Q: The target is a mycothiol-dependent enzyme of the maleylpyruvate isomerase family, from Micromonosporaceae. How does a 69-residue minibinder cover its greasy helices while accommodating the charged residues around them?

Target: MSAPVVPREREALLAWFTASTRELLDALREAGPDRGCWTWWGPSQSPQTTGAIARHQLQQVAVHTYDAQVAVGDPQPLPVAVALDGVDEFLTTCVATTFPWPHEPAVVDYHATEGRSWWIRFSTDGASTARLPVPVATEDPAATRACARGTAHDLVMFCYGRIAMDALRLDGDRRVFEQLIAWEPGT

Starting binder: MSELSRKIIKAWKSNESFDDFDLEDASFEDFLEILDVLLRERFGEYLERLGRPDLLRFFSDDFRFFFRF

Structure prediction before any mutation:
């Protein structure tokens, strides 16, 4: 038996969506934030818990709301708090994994114009991320360096592939961003 | 509803991009309140305007997939 078909009529779709939303929130509220659960992501800096699922779901809904806005010709910026959390959440969940980086070691900074910044290191052991500033003691002079600057909205939308790297102000070795786009195609 | 939840919900409803609040300070219940309103009132609003309900099947499958408790 195939999965249920999403209703096409506006009113039926809204009712279905409302019911689906209630089911999601009831499950999360009943479980609390610290319950271990299966996640589609494997080992990463994001824990495999109901709290991390809720955090990720907020970002998914925010991005899909943006997609719907684009589709009706009315794109709107994310609230800054949501966009900033979105950059952090994407980096810790989707990027900072044990999946090997297949290129020369690299260090990338992301700088949001709102005043928050991140450091990301890529190596054959995978990737890791931290909020800047980080301790200076662990510099790798052989690592390729690059940084990207933009609003938190543009940074998170770049992370999700909704805007191109040319929308950001890029410095350092720009090849790293092409490599990153090819490496994280959204599994 | 906490003050933080109210501020973020207001920002979304007004399409404003500035803030003076931080999601790092949100409790789990605050976070769920924000998610609830985003789903029902923000995404739902654009859903009604979208005219493409077929695009939502992926979102529906994500709900079922993520809640295997």
């Amino acid at each position: 038996m195939s999965a249920p078909v999403v209703p096409r009529e506006r009113e039926a779709l809204l009712a279905w969506f409302t019911a689906s939303t209630r089911e999601l929130l009831d499950a999360l509220r009943e479980a609390g934030p610290d319950r271990g659960c299966w996640t589609w992501w494997g080992p990463s800096q994001s824990p495999q818990t109901t709290g991390a699922i809720a955090r990720h779901q907020l970002q998914q809904v925010a991005v899909h709301t943006y997609d719907a806005q684009v589709a009706v010709g009315d794109p709107q910026p994310l609230p800054v708090a949501v966009a900033l959390d979105g950059v952090d959440e994407f980096l810790t969940t989707c990027v900072a994994t044990t999946f090997p980086w297949p290129h020369e070691p690299a260090v990338v900074d992301y700088h949001a114009t709102e005043g928050r910044s991140w450091w990301i290191r890529f190596s054959t052991d995978g990737a890791s991320t931290a909020r800047l500033p980080v301790p200076v003691a662990t510099e790798d002079p052989a690592a390729t360096r690059a940084c990207a600057r933009g609003t938190a909205h543009d940074l998170v939308m770049f992370c999700y592939g909704r805007i191109a790297m040319d929308a950001l102000r890029l410095d350092g070795d720009r090849r790293v961003f092409e490599q990153l786009i090819a490496w994280e195609p959204g599994t | 509803m906490s003050e933080l939840s109210r501020k973020i919900i207001k920002a979304w409803k007004s399409n404003e991009s500035f803030d003076d609040f931080d999601l790092e300070d949100a409790s789990f219940e605050d976070f769920l309140e924000i998610l609830d309103v985003l789903l029902r009132e923000r995404f739902g609003e654009y859903l009604e305007r979208l005219g493409r309900p077929d695009l939502l099947r992926f979102f529906s499958d994500d709900f079922r997939f993520f809640f295997r408790f």

A: By balancing nonpolar packing with polar contacts. Every structure and outcome here is computed, not measured. Each variant changes the binder and is compared with the parent, the best design so far, which only an improvement replaces.

Q: Is F63Y predicted to strengthen or weaken binding?

A: Neither. In helix 4, Phe63 rests against target Ser20, while tyrosine finds no lasting partner, so that contact seems dispensable.

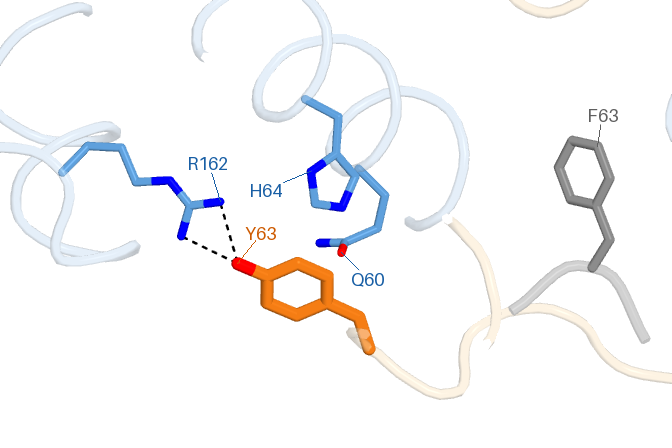
F63Y near target Gln60, His64 and Arg162, with the old binder overlaid on the new pose (old side chain gray, new orange, target blue). In every panel, a dashed line is a polar contact in that particular model; some don't hold up in repeat predictions, and the text doesn't count them.

Q: What is the effect of D19K, F21L, L23Y and L38I together?

A: Unfavourable: predicted binding suffers. Loop residue 19 stays free and 21 keeps target Ala81, but Tyr23 loses target Val82, and Ile38 in helix 2 loses target Ala62. Thinner nonpolar packing may be responsible, though no single change can be blamed.

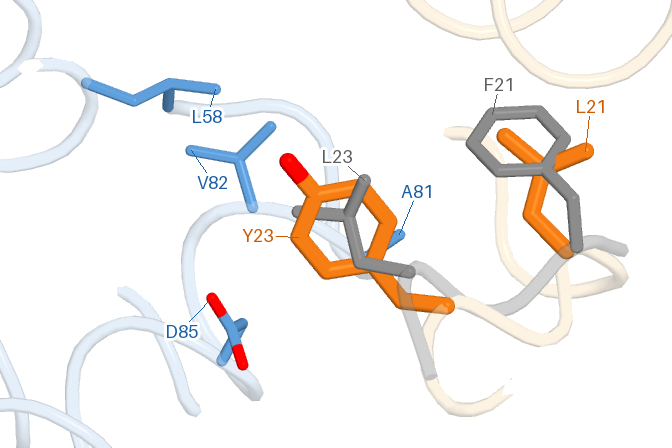
L23Y and F21L with target Leu58, Ala81, Val82 and Asp85.

Q: Does L32V compromise binding?

A: No, it is a predicted improvement and becomes the parent. The smaller helix 2 side chain still meets target Leu28 and Arg29, whose salt bridge passes from binder Glu29 to Asp36. Valine may let the helix settle better.

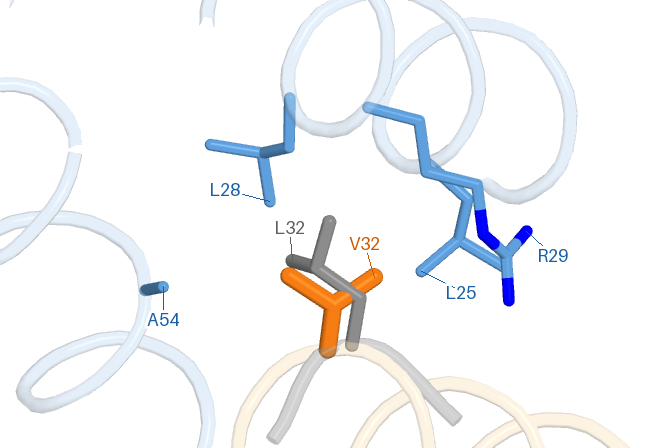
L32V with target Leu25, Leu28, Arg29 and Ala54.

Q: Does F28T make this a weaker binder?

A: Yes, predicted weaker. In helix 2, Phe28 covers target Leu28, Gly32, Pro33, Gly51 and Ala54; threonine reaches only Pro33. Glycines and alanine leave room that a broad ring probably fills.

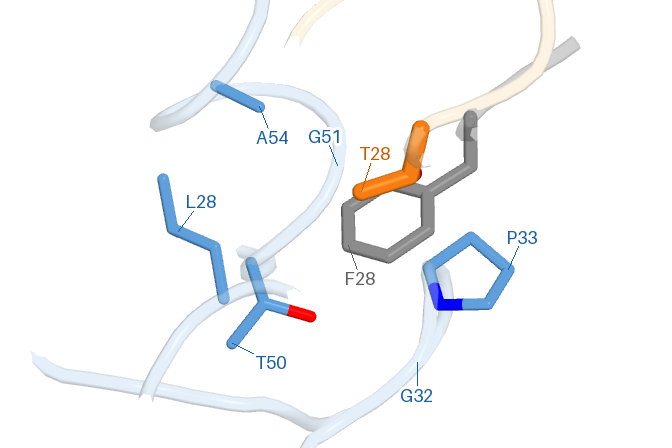
F28T with target Leu28, Gly32, Pro33, Gly51 and Ala54.

Q: Do F43L and P53D strengthen or weaken binding?

A: They are predicted to strengthen it, and both are kept. Leu43 in helix 2 retains target Phe17 and His64 but releases Thr65, while Asp53 in helix 3 gives up proline's contact with target Arg10. Binder Arg52 gains a hydrogen bond to target Arg8's backbone. The credit cannot be divided.

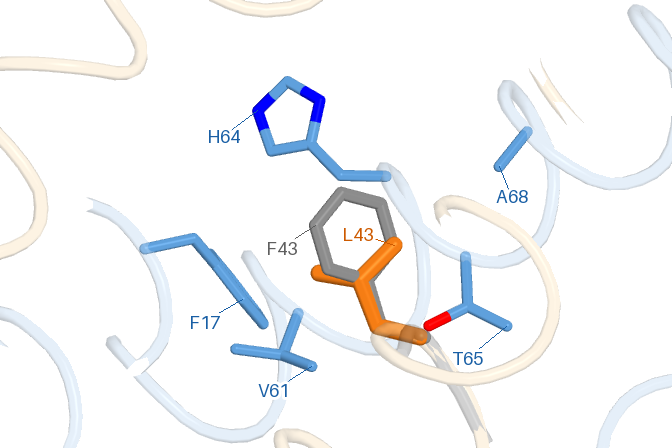
F43L with target Phe17, Val61, His64, Thr65 and Ala68.

Q: How would you characterise I8E, E24Y, L39P and F58S?

A: Very unfavourable: predicted binding falls sharply. Glu8 loses a faint touch on target Val82, loop residue Tyr24 trades salt bridges with target Arg116 and Arg131 for packing and a hydrogen bond, and Ser58 abandons target His64 and Ala68. Pro39 keeps leucine's contacts but, lacking a backbone NH, may distort helix 2. Any could contribute.

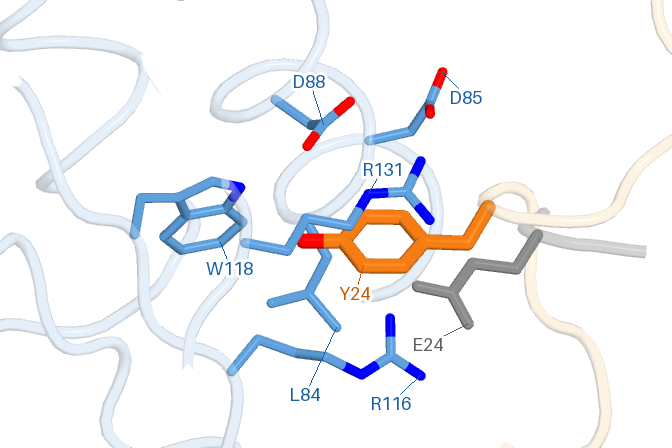
E24Y with target Asp85, Asp88, Arg116, Trp118 and Arg131.

Q: Do the reversions V32L and L43F compromise binding?

A: Yes, in the prediction. Leu32 has valine's partners, and Phe43 adds target Val61, Thr65 and Ala68, but binder Trp12 loses target Leu58 and Leu78. Extra bulk on helix 2 may unsettle packing elsewhere.

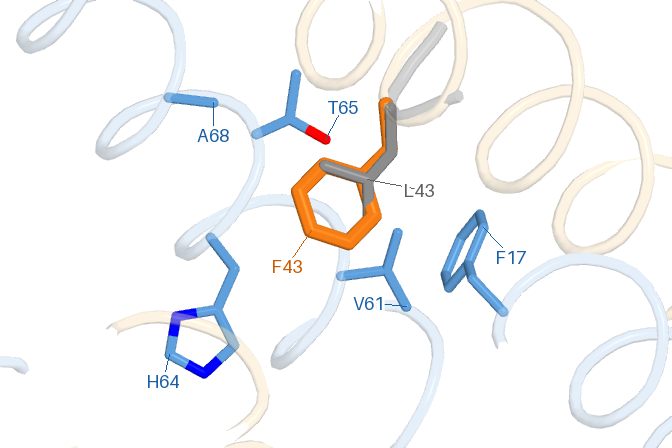
L43F with target Phe17, Val61, His64, Thr65 and Ala68.

Q: Do S17P and F66I make this a weaker binder?

A: No, predicted binding is about unchanged. Loop residue 17 only grazes target Val80 either way. Ile66 in helix 4 loses target Leu24 and gains His64, keeping Gln60, Val61 and the backbone hydrogen bond to Gln57, so a ring seems optional there.

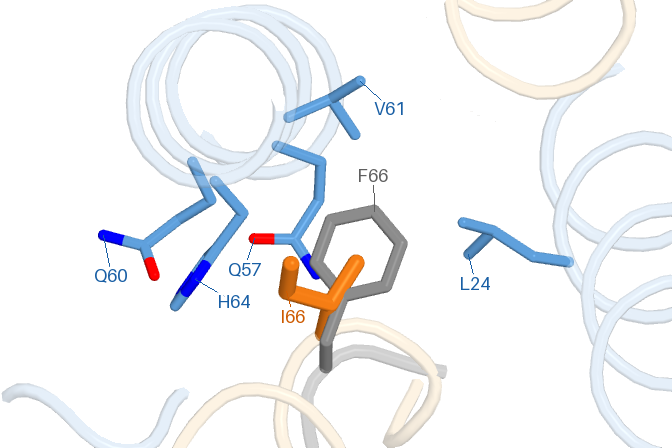
F66I with target Leu24, Gln57, Gln60, Val61 and His64.

Q: Do D22E, E24K, F31W and F65Y strengthen or weaken binding?

A: Neither; predicted binding holds about level. Lys24 brings a like charge near target Arg131, but Glu22 now pairs with both Arg116 and Arg131, perhaps compensating. Trp31 keeps target Arg55 and Leu58, and Tyr65 shifts along the target's N-terminus.

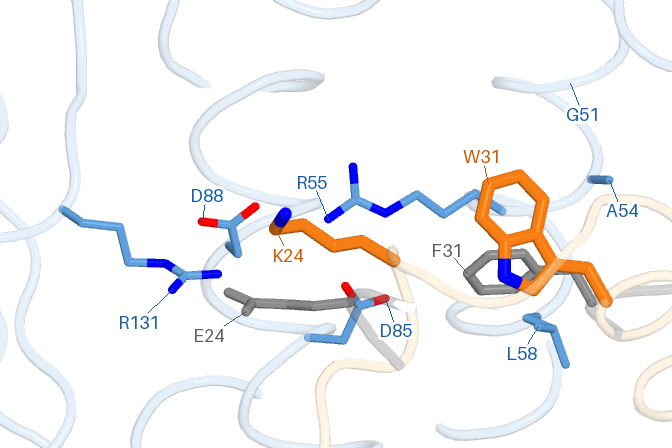
F31W and E24K with target Gly51, Arg55, Leu58 and Arg131.

Q: What is the effect of E33D and R52E?

A: Neutral, as modelled. Previously unengaged, position 33 now forms a salt bridge with target Arg29. Glu52 removes a like-charge approach to target Arg8 and hydrogen-bonds to target Arg10's backbone instead. Why these attractive features bring no gain is unclear.

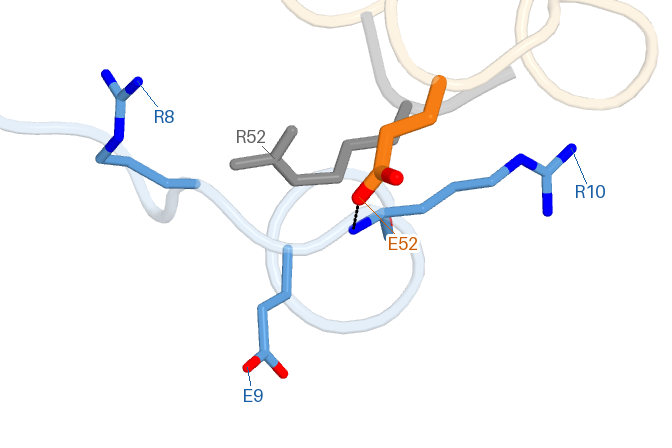
R52E with target Arg8, Glu9 and Arg10.

Q: Do S5A, R42H, L50M and F59Y compromise binding?

A: No, predicted binding improves, and all four join the parent. Ala5 stays off the interface, His42 settles on target Thr65, which arginine only brushed, and Met50 exchanges target Ala71 for Ala68. Loop residue Tyr59 keeps target Trp16, leaves Phe17, adds Val6 and Leu13, and hydrogen-bonds to Leu13's backbone. Its hydroxyl plausibly helps, but is not tested alone.

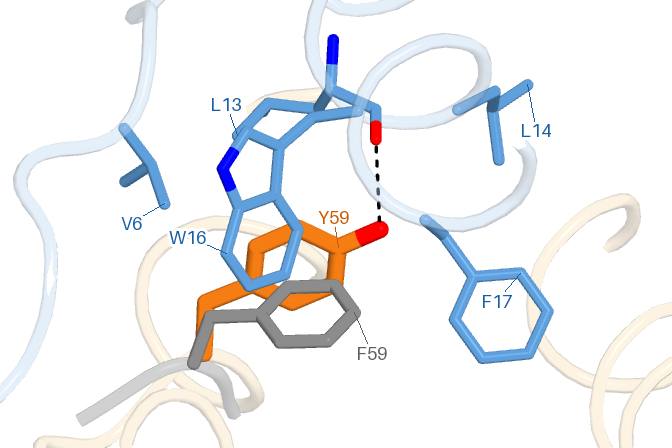
F59Y with target Val6, Leu13, Trp16 and Phe17.

Q: Does D36E make this a weaker binder?

A: No, the prediction is much the same. Either acid on helix 2 lies against target Leu25 and pairs with Arg29, so length seems unimportant.

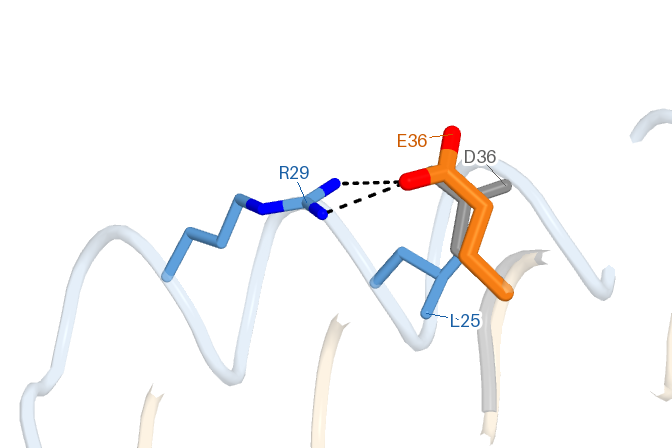
D36E with target Leu25 and Arg29.

Q: Do E24D, I34L, D62T and F67V strengthen or weaken binding?

A: They are predicted to weaken it. Asp24 adds a salt bridge to target Arg116, Leu34 keeps target Leu58, and Thr62 leans more firmly on target His64. In helix 4, Phe67 covers target Trp16, Phe17, Ser20, Thr21 and Leu24, whereas valine meets only Ile53. That vacated patch is the likeliest cause.

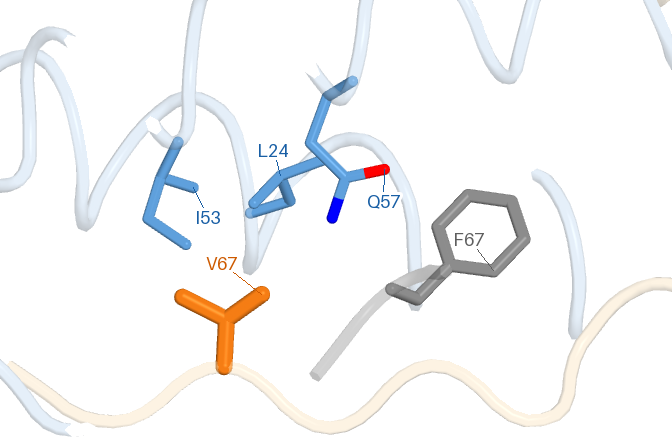
F67V with target Leu24, Ile53 and Gln57, the old binder overlaid on the new pose.

Q: How would you characterise L38M?

A: Favourable: predicted binding improves, and it is kept. Leucine skims target Leu58 and Val61, and methionine only Val61, so local contacts don't explain the gain. Elsewhere, binder Asp19 gains hydrogen bonds to the backbone of target Val80 and Ala81, suggesting an indirect effect.

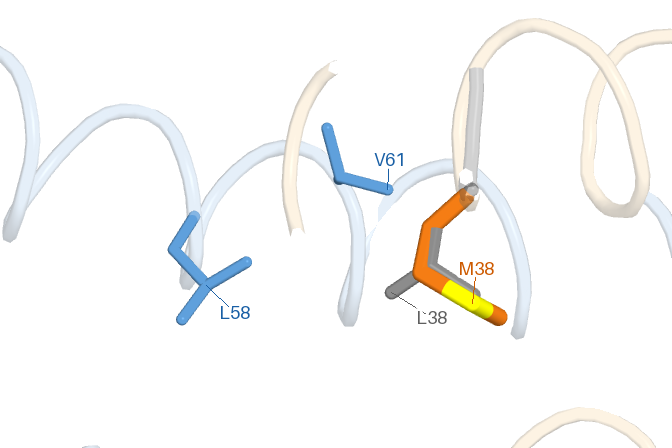
L38M with target Leu58 and Val61.

Q: Does D62H compromise binding?

A: Yes, according to the prediction. Asp62 in helix 4 scarcely reaches target His64, and histidine has no stable partner. The distant binder Asp19 loses its bond to target Ala81, but the cause remains uncertain.

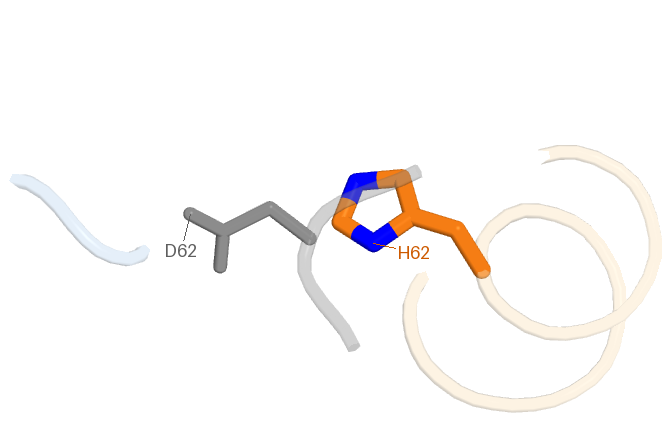
D62H, with the old binder overlaid on the new pose and no target residue close enough to draw.

Q: Does E24D alone make this a weaker binder?

A: No, predicted binding is about the same. The shorter acid keeps the salt bridge to target Arg131, despite approaching target Asp85. This suggests the earlier loss involving E24D came from its companions.

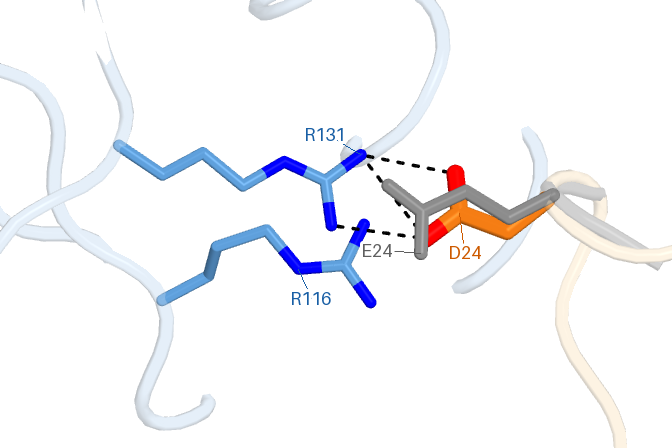
E24D with target Arg116 and Arg131.

Q: Does F28H strengthen or weaken binding?

A: It is predicted to weaken it. Histidine hydrogen-bonds to the backbone of target Leu28 and Gly32 but, like threonine, loses target Gly51 and Ala54. Polar bonds apparently cannot replace phenylalanine's nonpolar coverage.

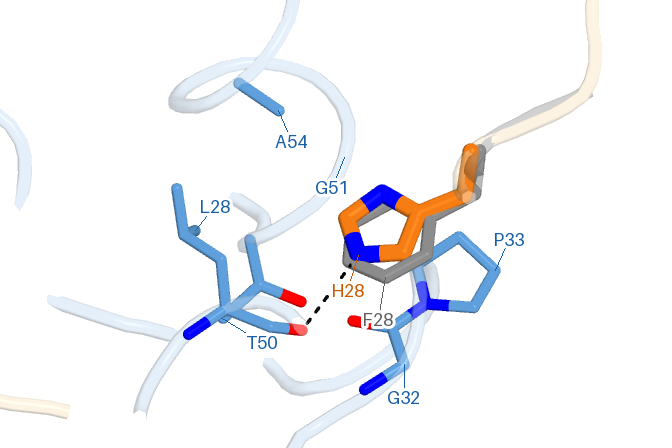
F28H with target Leu28, Gly32, Pro33, Gly51 and Ala54.

Q: What is the effect of E16L, Y46S, R49K and L55A?

A: Strongly unfavourable: predicted binding drops steeply. Tyr46 in helix 2 spans target Thr65, Ala68, Gln69 and Val72 and hydrogen-bonds to Gln69; serine hardly reaches that surface. Lys49 loosens from target Val72, Ala55 largely vacates target Leu13 and Leu14, and Leu16 loses marginal contacts. Lost packing probably explains it, without singling out one change.

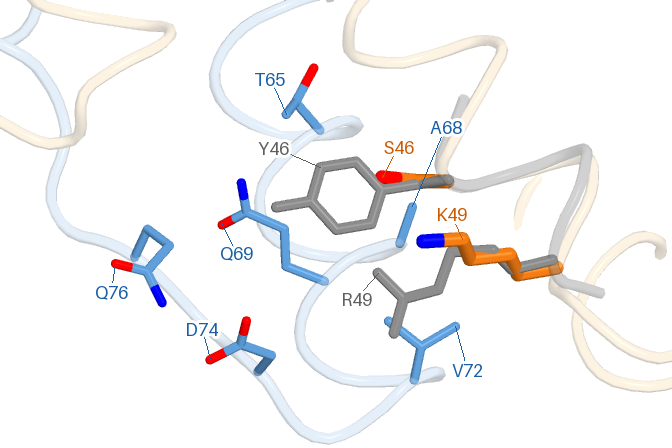
Y46S and R49K with target Thr65, Ala68, Gln69 and Val72.

Q: Which design is best overall?

A: The one carrying S5A, L32V, L38M, R42H, F43L, L50M, P53D and F59Y, predicted to bind far better than the start: MSELARKIIKAWKSNESFDDFDLEDASFEDFVEILDVMLREHLGEYLERMGRDDLLRFYSDDFRFFFRF

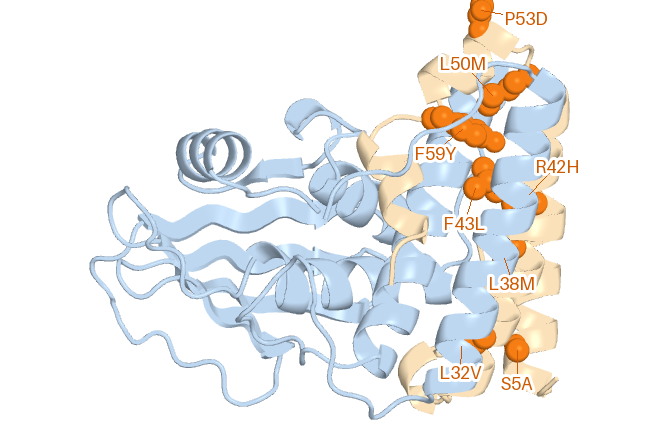
The final complex, target pale blue and binder pale orange, with side chains that differ from the start as orange spheres.

Q: What does this target want from a binder?

A: The predictions favor broad nonpolar coverage. On the binder, single changes support phenylalanine at 28, valine at 32, methionine at 38 and aspartate over histidine at 62. Grouped changes point less certainly to Leu43, Tyr46, Leu55, Tyr59 and Phe67. Trp12 and Leu35 also pack widely, though neither is varied. At the edges, acids at binder positions 24 and 36 pair with target Arg131 and Arg29, and either length serves.

The predictions discourage small or polar residues at 28 and, more tentatively, shrinking 46, 55 or 67, restoring bulk at both 32 and 43, or putting proline within helix 2.